# Antibody recognition of a LuxR-type helix-turn-helix domain

A site built from helices and loops poses a mixed chemical problem: a binder must cover nonpolar side chains while accommodating the charges and exposed backbone beside them. The site studied here belongs to an HTH luxR-type domain-containing protein from Micromonosporaceae, and the binder was an antibody Fv.

Target sequence: MYFSTSDFERSVLQLMAAGHTDAAIARRHNVGKRTLERQVASLMARVGAPSRLALGAIAAQHKWIDLDRLLKDGQQEGV

Starting Fv: VH: QVQLVQSGAEVKKPGSSVKVSCKASGGTFSSYIISWVRQAPGQGLEWMGRINLYFGTTNYAQKFQGRVTITADKSTSTAYMELSSLRSEDTAVYYCARAGYDFKGGNPPGAMDVWGQGTAVTVSS VL: DIQMTQSPSSLSASVGDRVTITCRASQSVDFWLSWYQQKPGKAPKLLIYAGDNLESGVPSRFSGSGSGTDFTLTITSLQPEDFATYYCQQTFTTPFTFGQGTKVEIK

Predicted starting complex, target first:
């Protein structure tokens, strides 16, 4: 299964924010870990974010991620 | 509506430096990504580098690393590009452009949607 | 760096023609490809972003397609104002390199 470019990047950001590893995120999207890493590096380059934390801050500010869903996902993952 | 207005044409001697300004109006300057692109006479477009004004980070094309410095002054909504050790091959029109990441549909576009008018720089002995 | 190669370097066409310009990346840029139009003495103008998204105010006769390494700009009915030079640019990773350009001339 694959997403469009915007759906893919939003899904990756949501899972990163929920604390999933790159390996888990790559597996969920049926891509290699290196491919995922290259896509995240591209997103950071296009945004100009110097770190994943900075990328996360931009994603939250622009509502690329669903913060309400993140709280629910975090609670489920933390069980 | 965002507009970018650049400083006027310059004539420079080899070995000197040039500093081109790019003043933004409209929008929220502190969230812009400003890129610099040059075009030699009769040639194509060449990406030089950019500054992310939100983070204050820069990135330069390897060809210009060590000769180009991109800066900004948020209080005047102005970005600057300085190119040092000028040679005749640096004769070009220099453009600033905004690479927006305020995108509809949730994608950072990276595309240069607003361009300055260009600044002609001539390097001659 | 990712190299962008446009084809053809120039072409001659008549008003009403369908024009196709291609852009090939030396490695995958996913969908992160933009197209620009430039007329003599003017700054470039954005036409297409993210492969196939039409910029606001650009006529619908312009379209973009492709992903990965192979991209196409199409003009379905060439108009007098479309005689210009066209550039592709990848925005996948820095440096955000341009193609060498394609000049579209009146036949």
């Amino acid at each position: 299964m694959y997403f469009s470019t915007s759906d893919f990047e939003r899904s990756v950001l949501q899972l990163m924010a929920a604390g999933h590893t790159d390996a888990a995120i790559a597996r969920r999207h049926n891509v290699g870990k290196r491919t995922l890493e290259r896509q995240v590096a591209s997103l950071m380059a296009r945004v100009g974010a110097p770190s994943r934390l900075a990328l996360g801050a931009i994603a939250a500010q622009h509502k690329w991620i669903d913060l309400d869903r993140l709280l629910k996902d975090g609670q489920q993952e933390g069980v | 509506q965002v507009q970018l207005v650049q400083s006027g044409a310059e004539v420079k001697k080899p070995g000197s430096s040039v500093k081109v300004s790019c003043k933004a109006s409209g929008g929220t300057f502190s969230s812009y990504i400003i890129s610099w692109v040059r075009q030699a006479p009769g040639q194509g477009l060449e990406w030089m580098g950019r500054i992310n004004l939100y983070f204050g980070t820069t990135n330069y094309a390897q060809k210009f690393q060590g000769r180009v410095t991109i800066t900004a002054d948020k209080s005047t909504s102005t970005a600057y590009m300085e190119l040092s050790s000028l040679r005749s091959e640096d004769t070009a029109v220099y453009y600033c452009a905004r690479a927006g990441y305020d995108f509809k549909g949730g994608n950072p576009p990276g595309a240069m949607d607003v361009w300055g008018q260009g600044t002609a720089v001539t390097v001659s002995s | 760096d990712i190299q962008m190669t446009q084809s053809p370097s120039s072409l001659s066409a008549s008003v009403g023609d369908r024009v196709t310009i291609t852009c090939r990346a030396s490695q995958s840029v996913d969908f992160w490809l933009s197209w620009y139009q430039q007329k003599p003495g003017k700054a470039p103008k954005l036409l297409i972003y993210a492969g196939d998204n039409l910029e606001s105010g650009v006529p619908s006769r312009f379209s973009g397609s492709g992903s990965g390494t192979d991209f196409t700009l199409t003009i379905t009915s060439l108009q007098p104002e479309d005689f210009a030079t066209y550039y592709c640019q990848q925005t996948f990773t820095t440096p955000f390199t341009f193609g060498q350009g394609t000049k579209v001339e009146i036949k």

Every structure and binding effect described here was computed, not measured. Residues are numbered sequentially along each chain, without an antibody numbering scheme. Binder residues are marked heavy or light, and all others belong to the target. Each mutant was made from, and compared with, the running best.

## The heavy chain around target residues 45 to 64

Heavy I33L + heavy Y54K scored far below the starting design. Heavy Ile33 in CDR-H1 had rested against Val47, and heavy Tyr54 in CDR-H2 against Ile58. The mutant could not be placed reliably on the target. A charge beside nonpolar Ile58 may have been costly, although the altered branching at heavy position 33 could also have contributed.

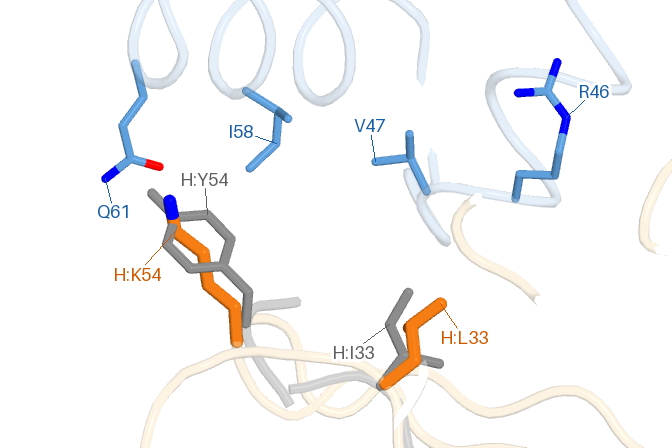
Heavy I33L + heavy Y54K is overlaid on the earlier pose near Val47 and Ile58, with old side chains gray, new ones orange and target residues blue. These views use one predicted model apiece and draw its polar contacts as dashes; a bond that most other predictions lack is treated as absent in the text.

With heavy I33K + heavy F55R, predicted affinity decreased sharply. Heavy Phe55 had covered the Gly48–Ala49–Pro50 loop together with Ala54 and Ile58. Neither this patch nor Val47, the partner of heavy Ile33, offers a negative charge to compensate a buried cation. That mismatch is a plausible cause, but no dependable pose emerged to confirm it.

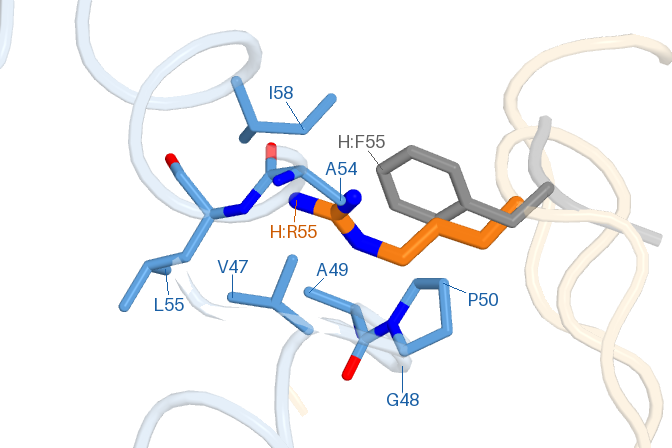
Heavy F55R is laid onto the earlier pose beside Gly48, Pro50, Ala54 and Ile58.

Heavy R50E + heavy Y101A also scored far below the start. Heavy Arg50 had hydrogen-bonded to the Ala45 backbone, while heavy Tyr101 in CDR-H3 lay against Ile58 and His62. Glutamate cannot replace arginine as a donor, and alanine lacks the ring. Either loss may have mattered, and the mutant's binding mode was uncertain.

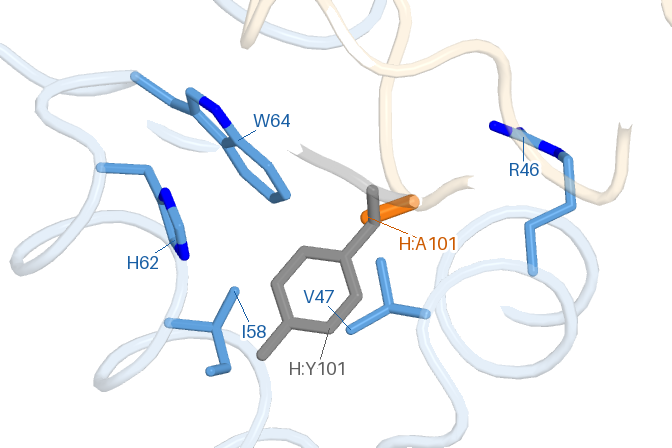
Heavy Y101A is superimposed on the earlier pose near Ile58, His62 and Trp64.

## CDR-L1 and the heavy-chain loops

Predicted affinity decreased for heavy I33S + light D30N, which again lacked a trustworthy pose. Light Asp30 had only grazed Thr5 and Gln39, and serine offered Val47 less nonpolar surface than heavy Ile33 had. All three mutants altering that isoleucine thus lost ground, but each carried a second substitution.

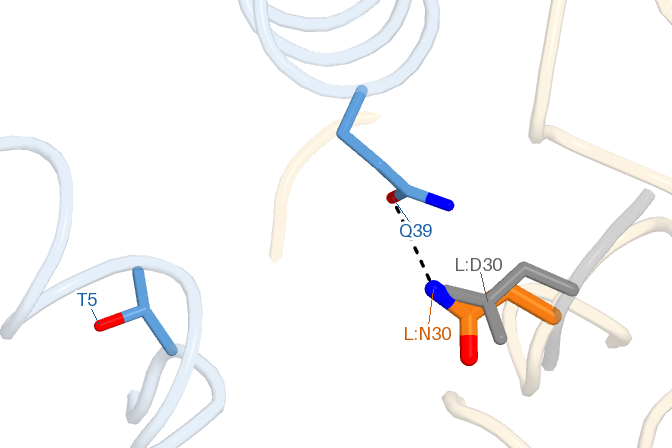
Light D30N is shown with Thr5 and Gln39.

Heavy P109N + light F31K produced a large increase in predicted affinity and became the running best. Heavy Pro109 had made no stable contact, and the asparagine merely brushed Arg46. Light Lys31 lay against Thr5, as the phenylalanine had. Elsewhere, light Phe96 gained contact with Ala45, and heavy Ile33 left Val47. These modest changes do not explain so large an effect. Removing proline may have freed CDR-H3, or lysine may have better suited the polar surroundings of Thr5.

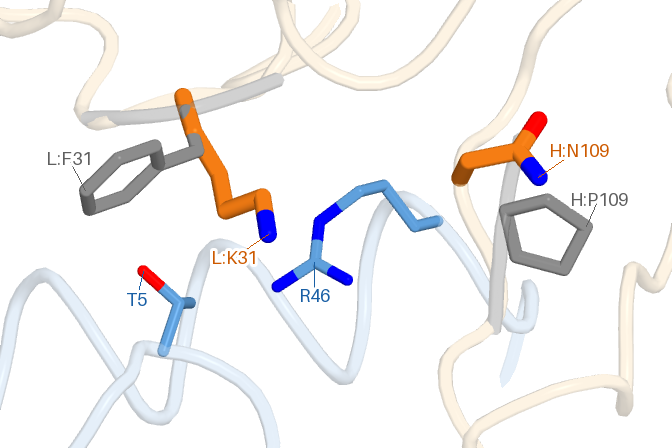
Heavy P109N + light F31K appears with Thr5 and Arg46.

Heavy F103L left predicted affinity essentially unchanged and was not kept. The phenylalanine had contacted His62 and Trp64. Leucine gave up Trp64 but stayed against His62 and formed a hydrogen bond to it through its own backbone, suggesting that a ring was dispensable here.

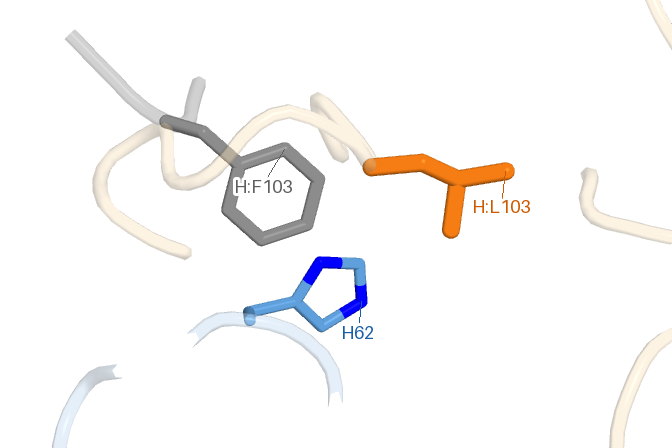
Heavy F103L is shown beside His62, with the old binder laid onto the new pose.

Heavy P108Y scored above the running best and replaced it. Proline had contacted Leu43, Val47 and Trp64, with its backbone bonded to Arg46. Tyrosine kept all but Leu43 and reached Ser4, through both packing and a backbone hydrogen bond.

The pose shifted as well. Heavy Asp102 bonded to His62, heavy Asn109 bonded to the Phe3 backbone, and light Trp32 met Ser4, while heavy Phe103 left His62 and Trp64 and light Lys31 left Thr5. The gain belonged to this single substitution and may reflect closer engagement of the target's N-terminal segment.

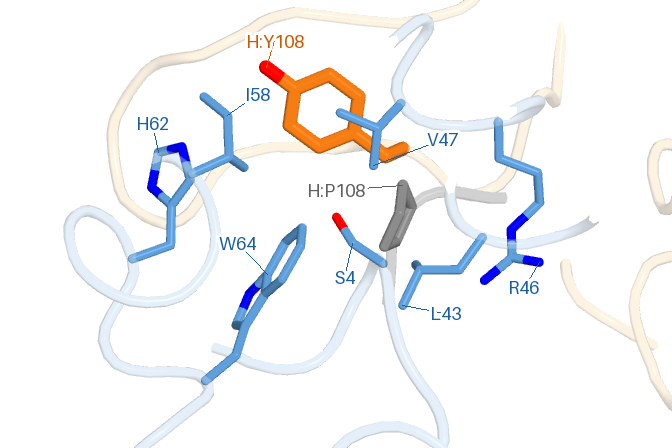
Heavy P108Y is shown among Ser4, Leu43, Arg46, Val47 and Trp64.

Light S28A scored level with the running best and was set aside. The hydrogen bond to Arg38 came from the binder's backbone and survived the loss of the hydroxyl, which probably explains the tolerance. Other changes were mixed: heavy Asn52 met Gly48 and light Asn53 met Phe3, but light Asp30 approached the like-charged Glu9 and heavy Asn109 lost its bond to Phe3.

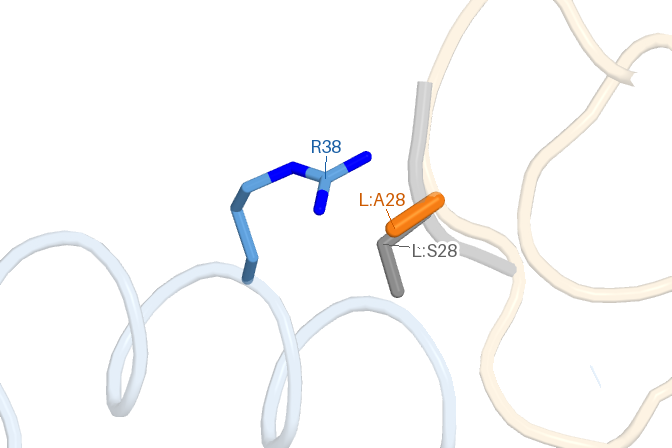
Light S28A is drawn next to Arg38.

## CDR-H2 and the aromatic contacts of both chains

Heavy F55Y caused a large decrease in predicted affinity. Tyrosine retained Pro50, Ala54 and Ile58 and even hydrogen-bonded to the Ala54 backbone, but it lost the phenylalanine's contacts with Gly48 and Ala49. Heavy Tyr54 also left Ile58, and the bonds from heavy Tyr108 to Ser4 and heavy Asn109 to Phe3 disappeared. Accommodating one hydroxyl apparently displaced a closely fitted ring, at a cost that the new bond could not repay.

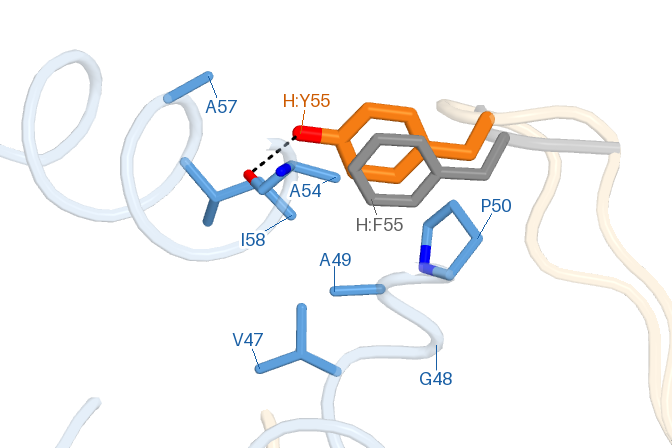
Heavy F55Y is shown with Gly48, Ala49, Pro50, Ala54 and Ile58.

Heavy T57S + heavy Y108F made no appreciable difference to predicted affinity, so the running best stood. Serine preserved the threonine's bond to the Gly48 backbone but, lacking its methyl group, lost Pro50. Heavy Phe108 kept the tyrosine's contacts and added Ile58 and His62. Both substitutions may have been neutral, or their effects may have cancelled.

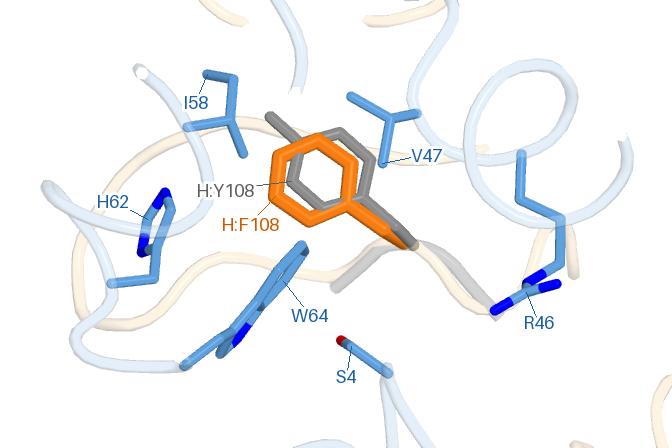
Heavy Y108F is drawn with Ser4, Val47, Ile58, His62 and Trp64.

Light W32E + light F92Y scored far below the running best. Light Trp32 had spread across Ser4, Thr5 and Arg46, while light Phe92 in CDR-L3 lay against Arg38 and Ser42 and bonded to the latter through its backbone. No credible complex was obtained. Losing the broad indole surface seems a likely cause, even with Arg46 available to pair with glutamate, but the added hydroxyl cannot be excluded.

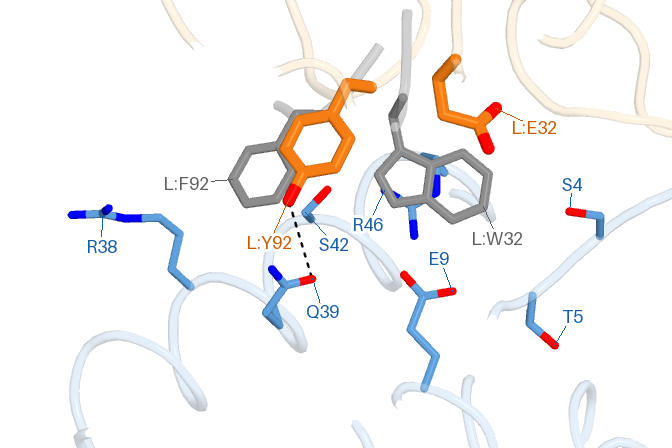
Light W32E + light F92Y appears with Ser4, Thr5, Arg38, Ser42 and Arg46.

For heavy T57I + light D30S, predicted affinity decreased. Isoleucine maintained contact with Pro50 but had no hydroxyl to bond to the Gly48 backbone. Light Ser30, like the aspartate, only skimmed Gln39. Since the mutant with heavy Ser57 had held level, heavy position 57 may prefer a small polar residue, although neither comparison isolated it.

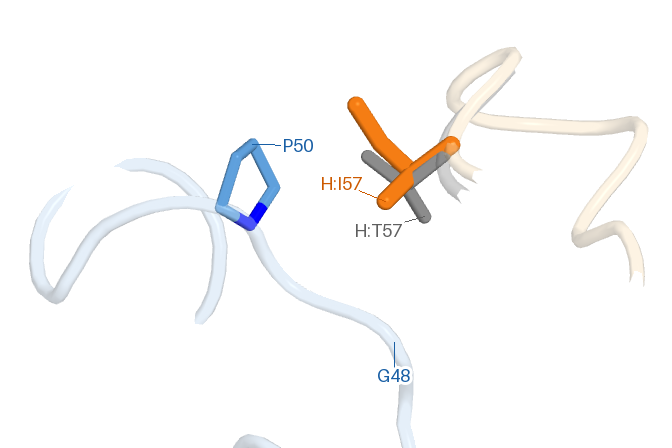
Heavy T57I is shown beside Gly48 and Pro50.

Heavy F55D + heavy N109Q decreased predicted affinity steeply and left the pose unresolved. Aspartate offered a short, charged side chain to the nonpolar patch that heavy Phe55 had covered, and the longer glutamine may have disturbed the bond from heavy Asn109 to Phe3. Taken with the arginine and tyrosine mutants, this suggested that heavy position 55 tolerates polarity poorly.

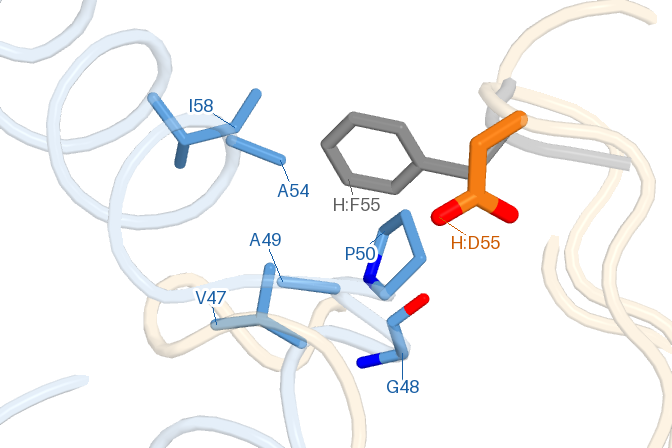
Heavy F55D is overlaid on the earlier pose near Gly48, Pro50, Ala54 and Ile58.

## CDR-H3 between Ser4 and His62

Heavy Y108F + light K31F scored far below the running best. Heavy Phe108 lost Ser4 and settled against Leu43, Arg46, Val47, Ile58 and Trp64. Light Phe31 scarcely reached Thr5, where the lysine had no persistent contact. Light Asp30 gained a bond to Gln39, but heavy Asp102, heavy Asn109 and light Trp32 lost the contacts acquired with heavy P108Y. Because heavy Y108F had been tolerated alongside heavy T57S, the reversion at light position 31 is the likelier cause, perhaps acting through the overall pose.

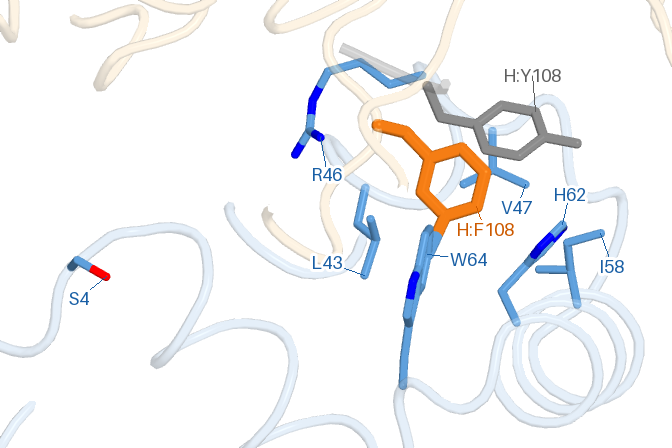
Heavy Y108F is shown among Ser4, Leu43, Arg46, Val47, Ile58 and Trp64.

With heavy N52I + heavy Y108F, predicted affinity increased, and both substitutions were carried forward. Heavy Asn52 had bonded to the Val47 backbone. Isoleucine instead lay against Gly48, while heavy Tyr54 took over the bond to Val47. Heavy Phe108 lost its backbone bond to Arg46 but held Ser4, Val47 and Trp64 and added Ile58 and His62. Better nonpolar packing may explain the gain, which cannot be assigned to either substitution alone. Heavy Thr57 also lost its bond to Gly48, so that bond was not essential in this setting.

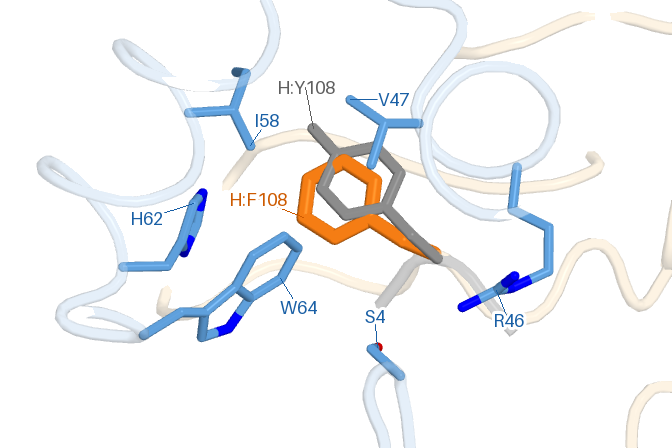
Heavy Y108F appears with Ser4, Arg46, Val47, Ile58, His62 and Trp64.

Heavy D102E scored about the same as the running best and was not adopted. Aspartate had hydrogen-bonded to Gln61 and His62. Glutamate kept the Gln61 bond and engaged His62 through its own backbone, so this polar edge seemed to accept either length of acidic side chain.

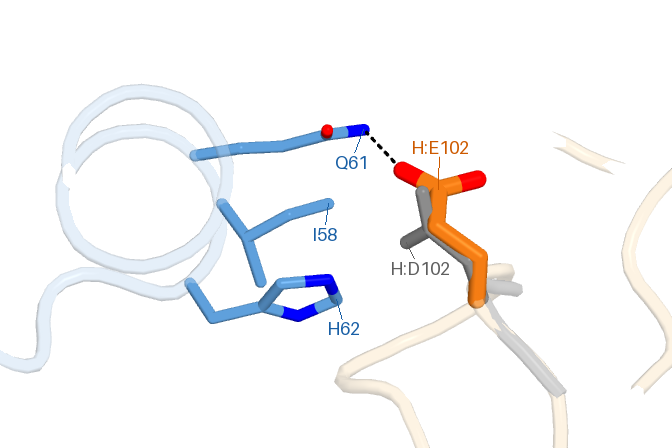
Heavy D102E is drawn with Ile58, Gln61 and His62.

## The interface as a whole

The best design carried heavy N52I + heavy P108F + heavy P109N + light F31K relative to the start. It scored far above that design, and its interface was predicted with confidence.

Final Fv: VH: QVQLVQSGAEVKKPGSSVKVSCKASGGTFSSYIISWVRQAPGQGLEWMGRIILYFGTTNYAQKFQGRVTITADKSTSTAYMELSSLRSEDTAVYYCARAGYDFKGGNFNGAMDVWGQGTAVTVSS VL: DIQMTQSPSSLSASVGDRVTITCRASQSVDKWLSWYQQKPGKAPKLLIYAGDNLESGVPSRFSGSGSGTDFTLTITSLQPEDFATYYCQQTFTTPFTFGQGTKVEIK

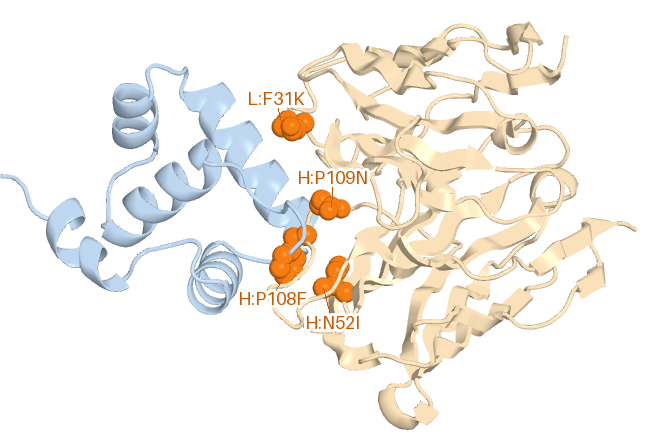
The final complex is shown with the target pale blue, the binder pale orange and side chains that differ from the start as orange spheres.

The predictions favored aromatic packing surrounded by hydrogen bonds, many involving backbone. On the heavy chain, this meant phenylalanine at 55 over the patch formed by Gly48 to Pro50, Ala54 and Ile58, and an aromatic residue at 108 bridging Ser4, Val47 and Trp64. Heavy Phe108 did best with heavy Ile52, and heavy Asn109 was favored together with light Lys31, both of which finally contacted Phe3. Heavy Arg50 and heavy Tyr54 bonded to the backbone of Ala45 and Val47, while an acidic residue at heavy 102 met Gln61 and His62. Light Trp32 covered the N-terminal segment and Arg46, and light Phe92 lay along Arg38 and Ser42.

Modest changes were tolerated at light 28 and at heavy 102 and 103. The predictions argued most directly against adding even a hydroxyl to heavy Phe55. On the less specific evidence of paired substitutions, they also disfavored replacing nonpolar contact residues with charged ones, reversing the charge of heavy Arg50, placing isoleucine at heavy 57 and restoring phenylalanine at light 31.